# Side-chain changes in a minibinder against RNA polymerase subunit omega

The binder covered a mostly helical surface on the omega subunit of DNA-directed RNA polymerase from Campylobacterales. Leucines, isoleucines, alanines and a tyrosine formed a hydrophobic patch there, with charged residues around its rim. All structures and binding effects described here were predicted by computation, and none was measured.

Target sequence: MNRLEITLSKALPFVGGDIYLLAIIVAKRAEQIANGDEPMVSENEIKDYKPADIALLELSKGLLEYDVA

Starting design, a 93-residue minibinder: SRYLEITVTDKKGNKVIGTLTDDSMSMSHDPGNPKLDIVLALFRLLAIQMGVDIEEATEKDVEEVLKALKEEAKKHGLDISDLEIDVEIVEEN

Here is the predicted structure of the unmutated complex.
């Protein structure tokens, strides 16, 4: 299917399938990136990605802070 | 080609605008009301989860996503009755 559907399907397990929680996490992380925070994925992988795309990708890889906090 | 433009506005004039294509999500951010960011994100993630093909999106597809958004917000106790959610299907030449 399309890339966003695949990335979403990989991200959902990290939030127990809770799309509402996913929306909160993605919105917060996208804001952090837009304000200058450094992505946790390489520039090669995210060329031309927007902050919300990057946030969803980071969660799909299990990289976001909610796992460590 | 097509994209969705989603605008979420509150009664105080705070606003966020986002887009959705088949492979990207963009947004402008207004920090005045964090609820707007959540609602925008939820709309887009639901559209993706429901498998909406943005290049062939119809107003009916948009209505179904908005219905799902309202149900999800209600399920979690998020009051969105004070928000205006405007979705436009935009054609690029």
């Amino acid at each position: 299917m399309n890339r966003l559907e695949i990335t979403l399907s990989k991200a959902l397990p990290f939030v127990g399938g809770d799309i509402y929680l996913l929306a909160i996490i993605v919105a917060k992380r996208a804001e952090q990136i837009a304000n200058g925070d450094e992505p946790m994925v390489s520039e090669n992988e995210i060329k031309d990605y927007k902050p919300a795309d990057i946030a969803l990708l980071e969660l799909s890889k299990g990289l976001l802070e909610y796992d460590v906090a | 080609s097509r994209y969705l433009e989603i605008t979420v506005t509150d009664k105080k004039g705070n606003k966020v605008i986002g887009t959705l294509t088949d492979d990207s999500m963009s947004m402008s951010h207004d920090p005045g009301n964090p609820k707007l960011d959540i609602v925008l994100a939820l709309f887009r993630l639901l559209a993706i989860q429901m498998g909406v093909d943005i290049e062939e999106a119809t107003e009916k597809d948009v209505e179904e996503v908005l219905k799902a958004l309202k149900e999800e917000a209600k399920k979690h106790g998020l009051d969105i009755s004070d928000l205006e959610i405007d979705v436009e299907i935009v054609e690029e030449n």

The binder's first helix lay across the patch, centred on target Ile19 and Ala23. Its third strand ran past target Lys50 to Leu56, while its second helix and the following loop met target Asp18 to Tyr20. Each trial was made on the baseline, the best design up to that point.

## Trial 1: Leu42Val and His76Leu

With Leu42Val and His76Leu in place, the binder was predicted to fall far below the baseline. Binder Leu42, in the first helix, had rested on target Ile19, Tyr20 and Ala23, and His76, in the second, on Tyr20. The variant could not be placed reliably on the target. Disturbing two neighbours of Tyr20 together may have been the cause.

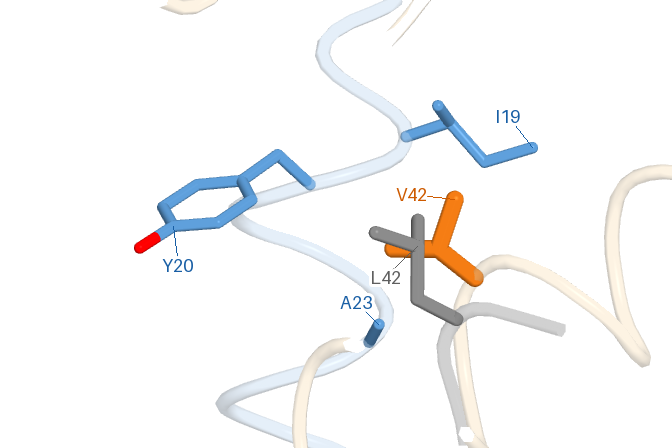
Leu42Val beside target Ile19, Tyr20 and Ala23, with the old side chain gray, the new one orange and target residues blue. Each close-up shows one of several predicted models, with close polar atoms joined by dashes; the text goes by what most predictions agree on, which may be fewer bonds.

## Trial 2: Leu20Thr and Leu45Ile

Leu20Thr and Leu45Ile likely made the binder looser than the baseline. Binder Leu20, on the second strand, had only grazed target Leu4, and threonine made no lasting contact. Binder Leu45, in the first helix, had sat against target Ile19, Leu22, Ala23 and Leu56. Isoleucine, which branches nearer the backbone, exchanged Leu56 for Leu8 and perhaps fitted less well.

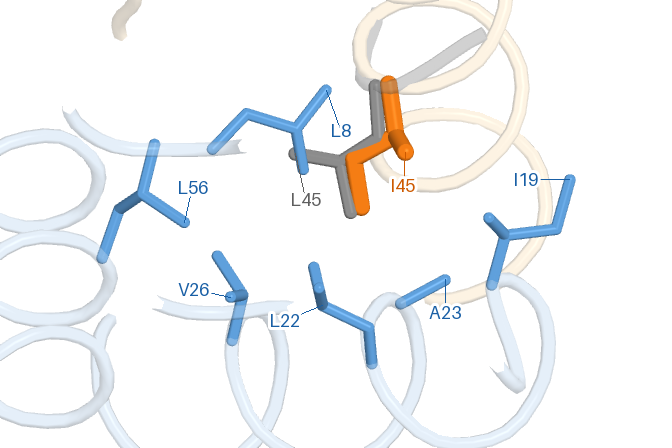
Leu45Ile among target Leu8, Ile19, Leu22, Ala23 and Leu56.

## Trial 3: Asp23Leu and Ser26Leu

Following Asp23Leu and Ser26Leu, the binder was expected to bind less tightly. Its loop position 23 kept a backbone hydrogen bond to target Arg3, and strand position 26 still lay against target Lys50. Neither leucine found a new partner, and hydrophobic groups may have suited these charged neighbours poorly.

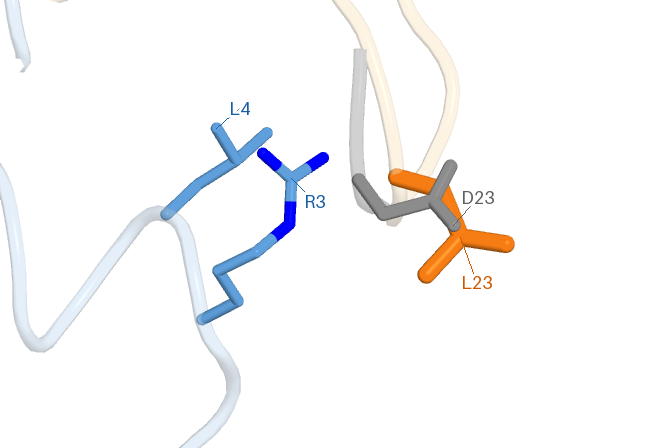
Asp23Leu near target Arg3 and Leu4.

## Trial 4: Asp22Asn and Leu78Met

With Asp22Asn and Leu78Met, the binder outperformed the baseline in the prediction, and both changes were carried forward. Binder loop position 22 lost its charge but still only brushed target Asn2 and Leu4. Methionine at loop position 78 lay on target Tyr20, as leucine had. Its flexible, sulfur-bearing chain can suit an aromatic ring, but the unchanged contacts did not explain the gain.

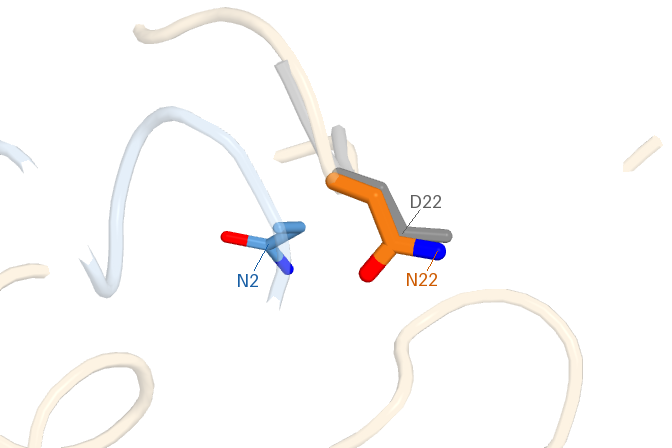
Asp22Asn near target Asn2.

## Trial 5: Asn22Gly and Ile48Met

Asn22Gly and Ile48Met probably loosened binding. Glycine at binder position 22 gave up the light touch on target Asn2 and may have made the loop more mobile. Binder Ile48, in the first helix, had covered target Leu4, Glu5 and Leu8. Methionine left Glu5 and reached Leu56, which binder Met25 no longer contacted, suggesting that one contact had merely displaced another.

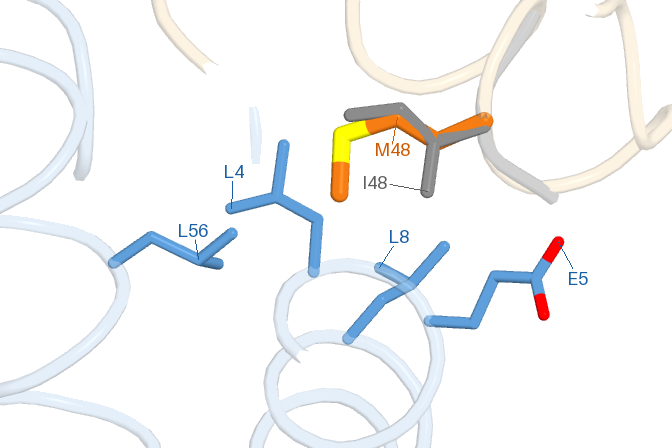
Ile48Met among target Leu4, Glu5, Leu8 and Leu56.

## Trial 6: Leu20Tyr and Ala41Ser

After Leu20Tyr and Ala41Ser, predicted binding was weaker. Tyrosine at binder position 20 lost the faint contact with target Leu4. Binder Ala41, in the first helix, had faced target Ala23; serine added a hydrogen bond to that residue's backbone and touched Ala27. The bond may not have repaid the cost of burying a hydroxyl, or the tyrosine may have been responsible.

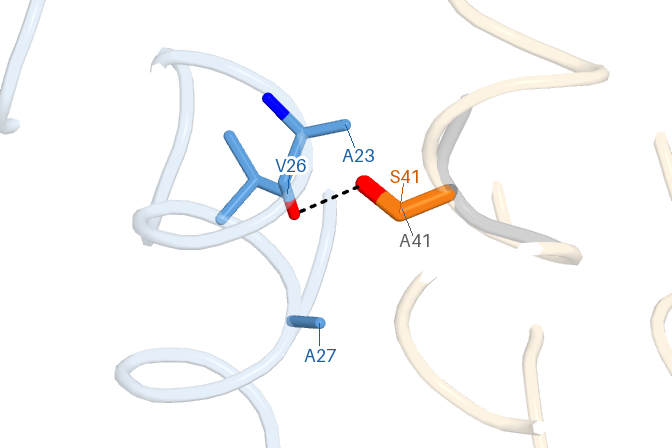
Ala41Ser facing target Ala23, Val26 and Ala27.

## Trial 7: Ile48Glu and His76Leu

With Ile48Glu and His76Leu, the modelled binder greatly underperformed the baseline, and no dependable binding arrangement emerged. The first change put a charge where the binder had covered target Leu4, Glu5 and Leu8. The second removed the histidine beside target Tyr20. His76Leu had now appeared twice in variants that could not be placed, making it a suspect, though it was never tested alone.

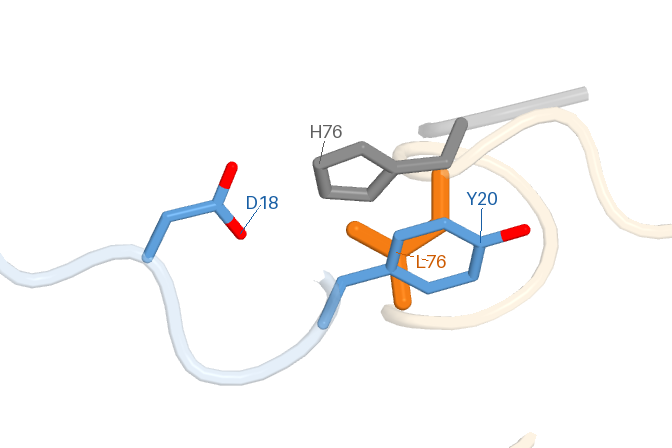
His76Leu near target Asp18 and Tyr20, with the variant laid onto the earlier design's pose.

## Trial 8: Asp23Leu and Leu45Tyr

Asp23Leu and Leu45Tyr likely made a looser binder. The backbone bond to target Arg3 survived. Binder Tyr45 reached target Leu8 and Val26 but left Ala23, and binder Arg44 formed a salt bridge with target Asp53. Meanwhile, binder Met25 lost its packing against target Asp53 and Leu56, and Gln49 left target Ile19. The larger ring seemed to shift the interface around it.

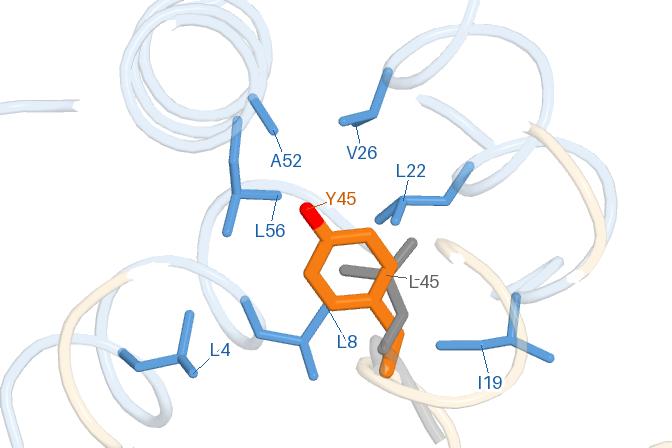
Leu45Tyr among target Leu8, Ile19, Leu22, Val26 and Leu56.

## Trial 9: Ala41Trp and Leu42Tyr

Following Ala41Trp and Leu42Tyr, the binder was predicted to bind much less tightly. Binder Trp41 extended beyond target Ala23 to Val26, Ala27, Ala52 and Leu56, while Tyr42 kept Ile19 and Tyr20 but lost Ala23. Binder Met25 and Leu45 both came off target Leu56. Despite new contacts, including the salt bridge from binder Arg44, the rings probably crowded a closely fitted area.

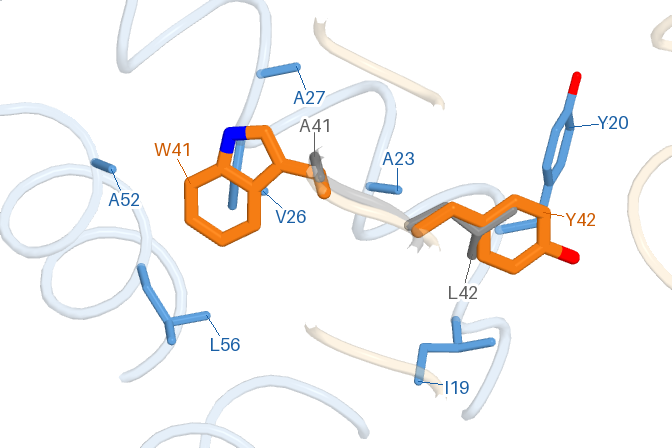
Ala41Trp and Leu42Tyr beside target Ile19, Tyr20, Ala23, Ala27 and Leu56.

## Trial 10: His29Asn and Leu46Pro

With His29Asn and Leu46Pro, the binder fell far short of the baseline in the prediction, and its position on the target became uncertain. Binder loop residue His29 had hydrogen-bonded to target Glu31, and Leu46 had rested on target Ile19. Proline cannot donate a backbone hydrogen bond, so distortion of the binder's first helix was a plausible cause.

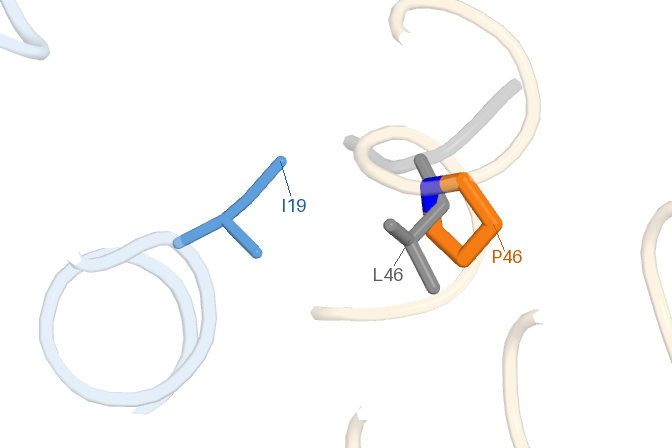
Leu46Pro near target Ile19, with the variant laid onto the earlier design's pose.

## Trial 11: Met25Tyr and Leu42Met

Met25Tyr and Leu42Met likely made binding far looser. Binder Met25, on the third strand, had nestled against target Leu4, Ala52, Asp53 and Leu56. Tyrosine kept only Ala52 and the backbone hydrogen bond to Asp53, perhaps because a rigid ring could not follow that surface. Binder Met42 also lost target Ile19, so hydrophobic packing thinned at both sites.

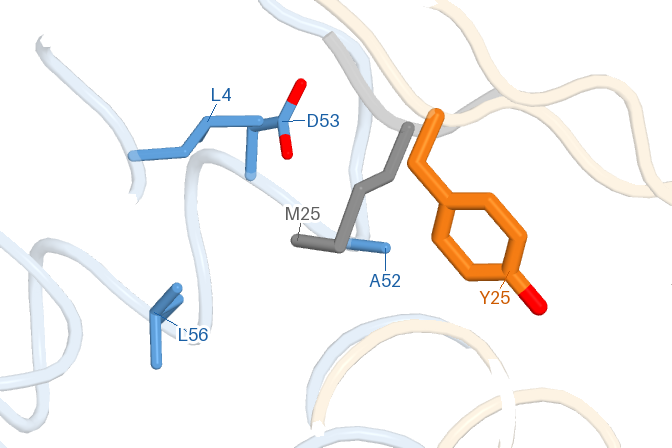
Met25Tyr near target Leu4, Ala52, Asp53 and Leu56.

## Trial 12: Leu45Ile and Gln49Glu

After Leu45Ile and Gln49Glu, much weaker binding was expected. Binder Ile45 again traded target Leu56 for Leu8. Position 49, in the same helix, moved from target Ile19 to Leu8, bringing a charge against a hydrophobic residue. Binder Met25 lost its packing on target Ala52, Asp53 and Leu56, which the salt bridge from binder Arg44 to Asp53 apparently could not offset.

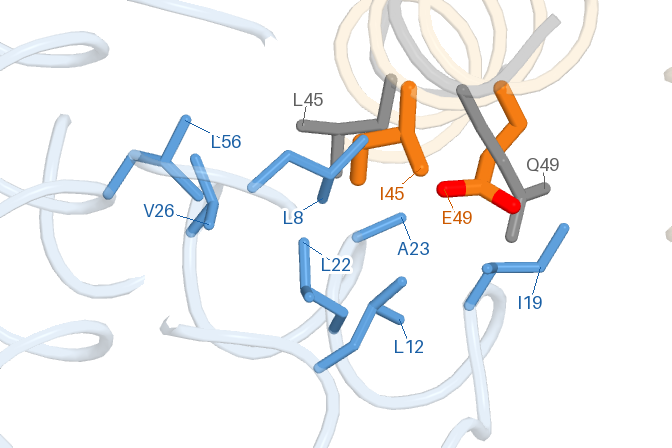
Leu45Ile and Gln49Glu near target Leu8, Ile19, Leu22, Ala23 and Leu56.

## Trial 13: Asp23Asn and Leu45Val

With Asp23Asn and Leu45Val, the binder was computed to perform far worse than the baseline. Binder Asn23 lost the backbone hydrogen bond to target Arg3. Binder Val45 retained target Ile19 and Leu22 but no longer reached Ala23 or Leu56. The shorter side chain probably left a gap, although the lost bond could also have mattered.

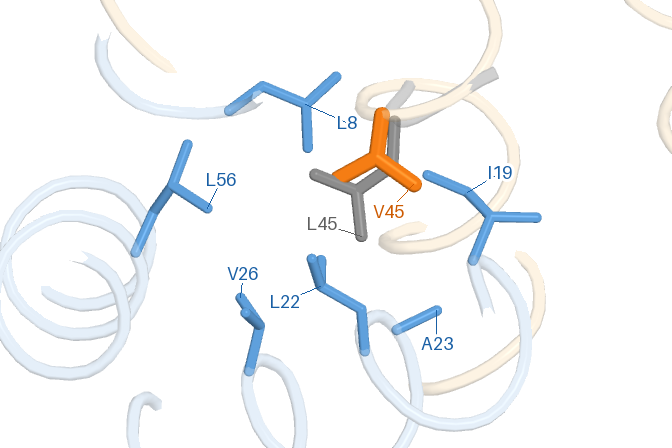
Leu45Val among target Ile19, Leu22, Ala23 and Leu56.

## Trial 14: Ile38Lys and Leu45Phe

Ile38Lys and Leu45Phe probably weakened binding. Binder Phe45 kept all of leucine's partners and added target Val26. Binder Lys38, early in the first helix, stayed on target Ile24. Lost contacts therefore did not explain the result; a charge beside Ile24 or crowding by the ring might have.

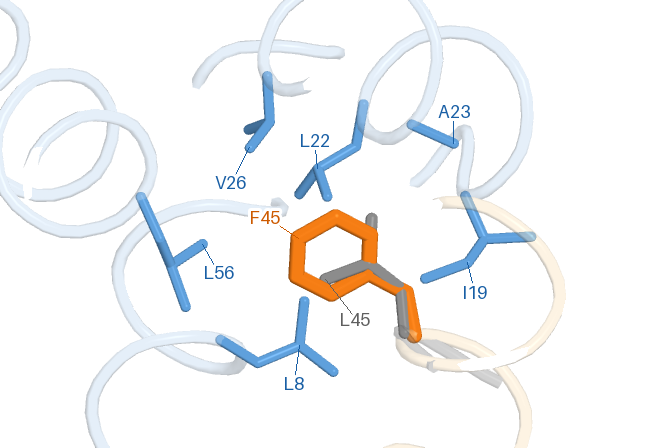
Leu45Phe among target Ile19, Leu22, Ala23, Val26 and Leu56.

## Trial 15: Leu46Met and Ile48Val

Following Leu46Met and Ile48Val, the binder was predicted to bind about as tightly as the baseline, which was retained. Binder Met46 stayed on target Ile19, Val48 still covered target Leu4, Glu5 and Leu8, and Leu45 picked up target Val26. Both positions appeared to tolerate modest hydrophobic substitutions that preserved their partners.

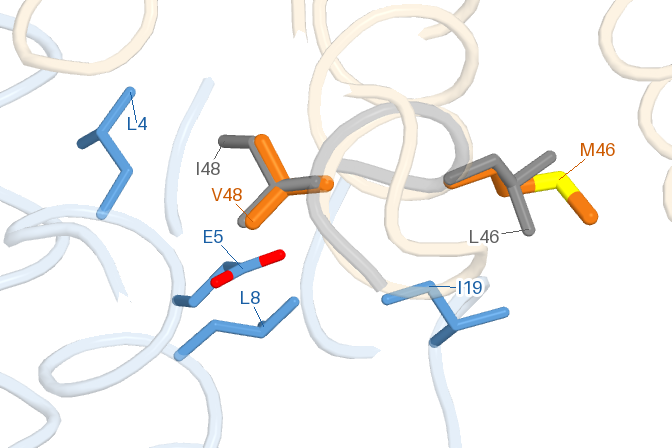
Ile48Val and Leu46Met near target Leu4, Glu5, Leu8 and Ile19.

## Trial 16: Ala41Arg and Gln49Glu

With Ala41Arg and Gln49Glu, the modelled binder did far worse than the baseline. Binder Arg41 left target Ala23 for Ala27, while Glu49 remained against target Ile19. Backbone hydrogen bonds from binder Asp23 and Met25 to target Arg3 and Asp53 disappeared, as did Met25's contact with Ala52. Long, charged arginine may have prised the surfaces apart, though Gln49Glu had accompanied a large drop before.

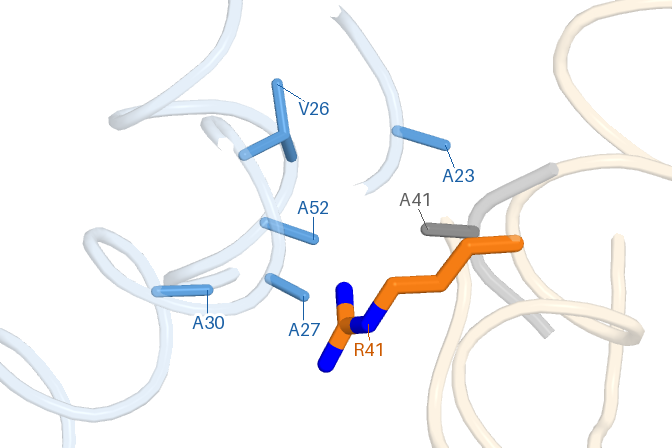
Ala41Arg near target Ala23, Ala27 and Ala52.

## Trial 17: Thr21Leu and Ile48Glu

Thr21Leu and Ile48Glu likely made the binder looser. Binder strand position 21 lost its slight contact with target Leu4. Binder Glu48 kept isoleucine's partners and hydrogen-bonded to the backbone of target Glu5, but sat near that residue's negative charge, where repulsion was plausible. Binder Leu45 also lost target Leu56. This variant could still be placed, strengthening the suspicion of His76Leu in trial 7.

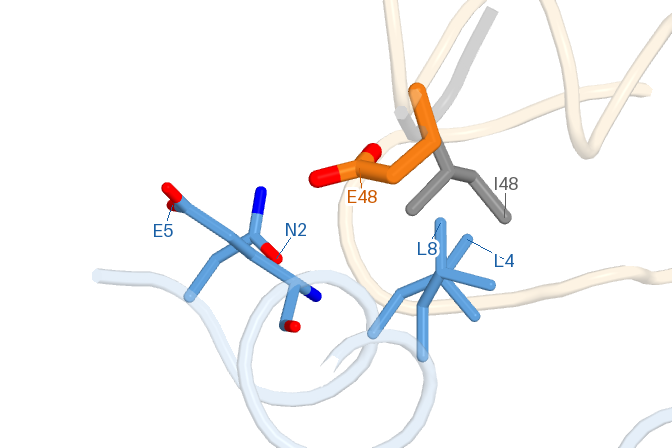
Ile48Glu beside target Leu4, Glu5 and Leu8.

## Trial 18: His29Phe and Arg44Gln

After His29Phe and Arg44Gln, tighter binding was predicted, and the variant became the baseline. Binder Phe29 gave up histidine's hydrogen bond to target Glu31 but spread across Ala30, Glu31 and Ala34, where small alanines left room for a ring. Binder Arg44, in the first helix, had skimmed target Ala52; glutamine had no persistent partner. Binder Met27 newly settled on target Ala27 and Ala52, possibly using space the arginine had vacated.

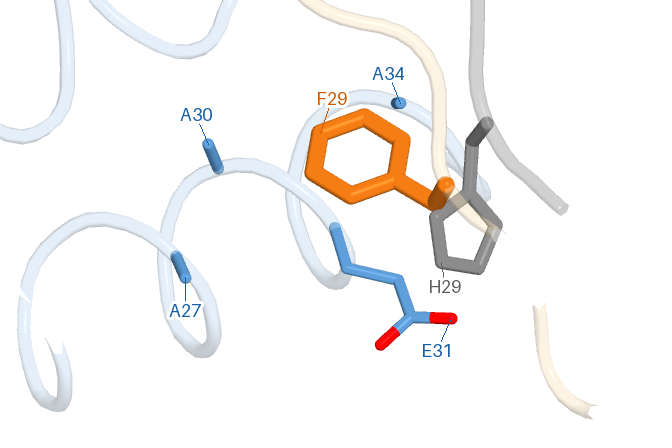
His29Phe beside target Ala27, Ala30, Glu31 and Ala34.

## Trial 19: Asp10Asn and Phe29His

With Asp10Asn and Phe29His, the binder roughly matched the baseline in the prediction, and neither change was kept. Binder position 10, on the first strand, stayed clear of the target. Restored His29 touched only target Glu31. Losing the alanine contacts thus seemed to cost little, which pointed towards Arg44Gln as a source of the previous gain, unless Asp10Asn had masked a loss.

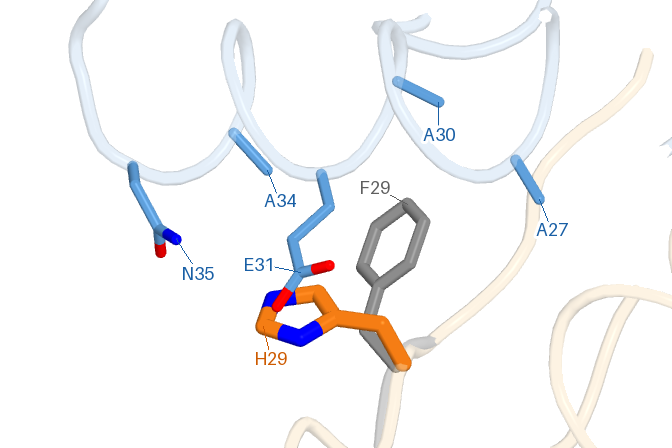
Phe29His beside target Ala30, Glu31 and Ala34.

## The final design

The best design came from trial 18 and carried Asp22Asn, His29Phe, Arg44Gln and Leu78Met. It was predicted to bind far better than the starting design, with a confidently modelled interface.

Final sequence: SRYLEITVTDKKGNKVIGTLTNDSMSMSFDPGNPKLDIVLALFQLLAIQMGVDIEEATEKDVEEVLKALKEEAKKHGMDISDLEIDVEIVEEN

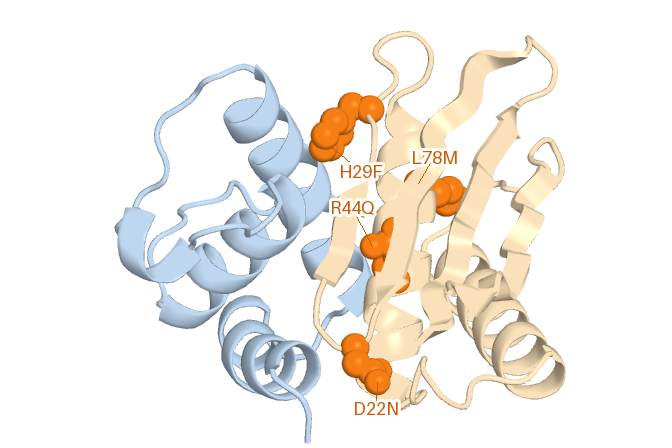
The final complex, with the target pale blue, the binder pale orange and side chains that differ from the start shown as orange spheres.

## What the predictions favored on this target

Because changes came in pairs, these preferences were inferences. The predictions favored a closely fitted hydrophobic helix over target Ile19, Tyr20, Leu22, Ala23 and Leu56, with small alanine at binder position 41 and leucines at 42 and 45. Every variant replacing one of these scored below its baseline. Binder positions 46 and 48 accepted methionine and valine together, while 38 and 49 were best left as isoleucine and uncharged glutamine.

Around that core, the predictions favored flexible binder methionines at 25 and 27, against target Ala52 and its neighbours, and intact backbone hydrogen bonds to target Arg3 and Asp53. Target Tyr20 was well served by binder Met78 and His76, the latter also hydrogen-bonding to target Asp18 in the final model. Neutral residues at binder positions 22 and 44 accompanied the gains, and position 29 accepted phenylalanine or histidine.

The changes to avoid were large rings or shortened side chains in the core, charges against the hydrophobic patch or an acid beside target Glu5, proline in the first helix, and leucine in place of binder His76. Extra contacts often failed to improve predicted binding, especially when existing packing was lost.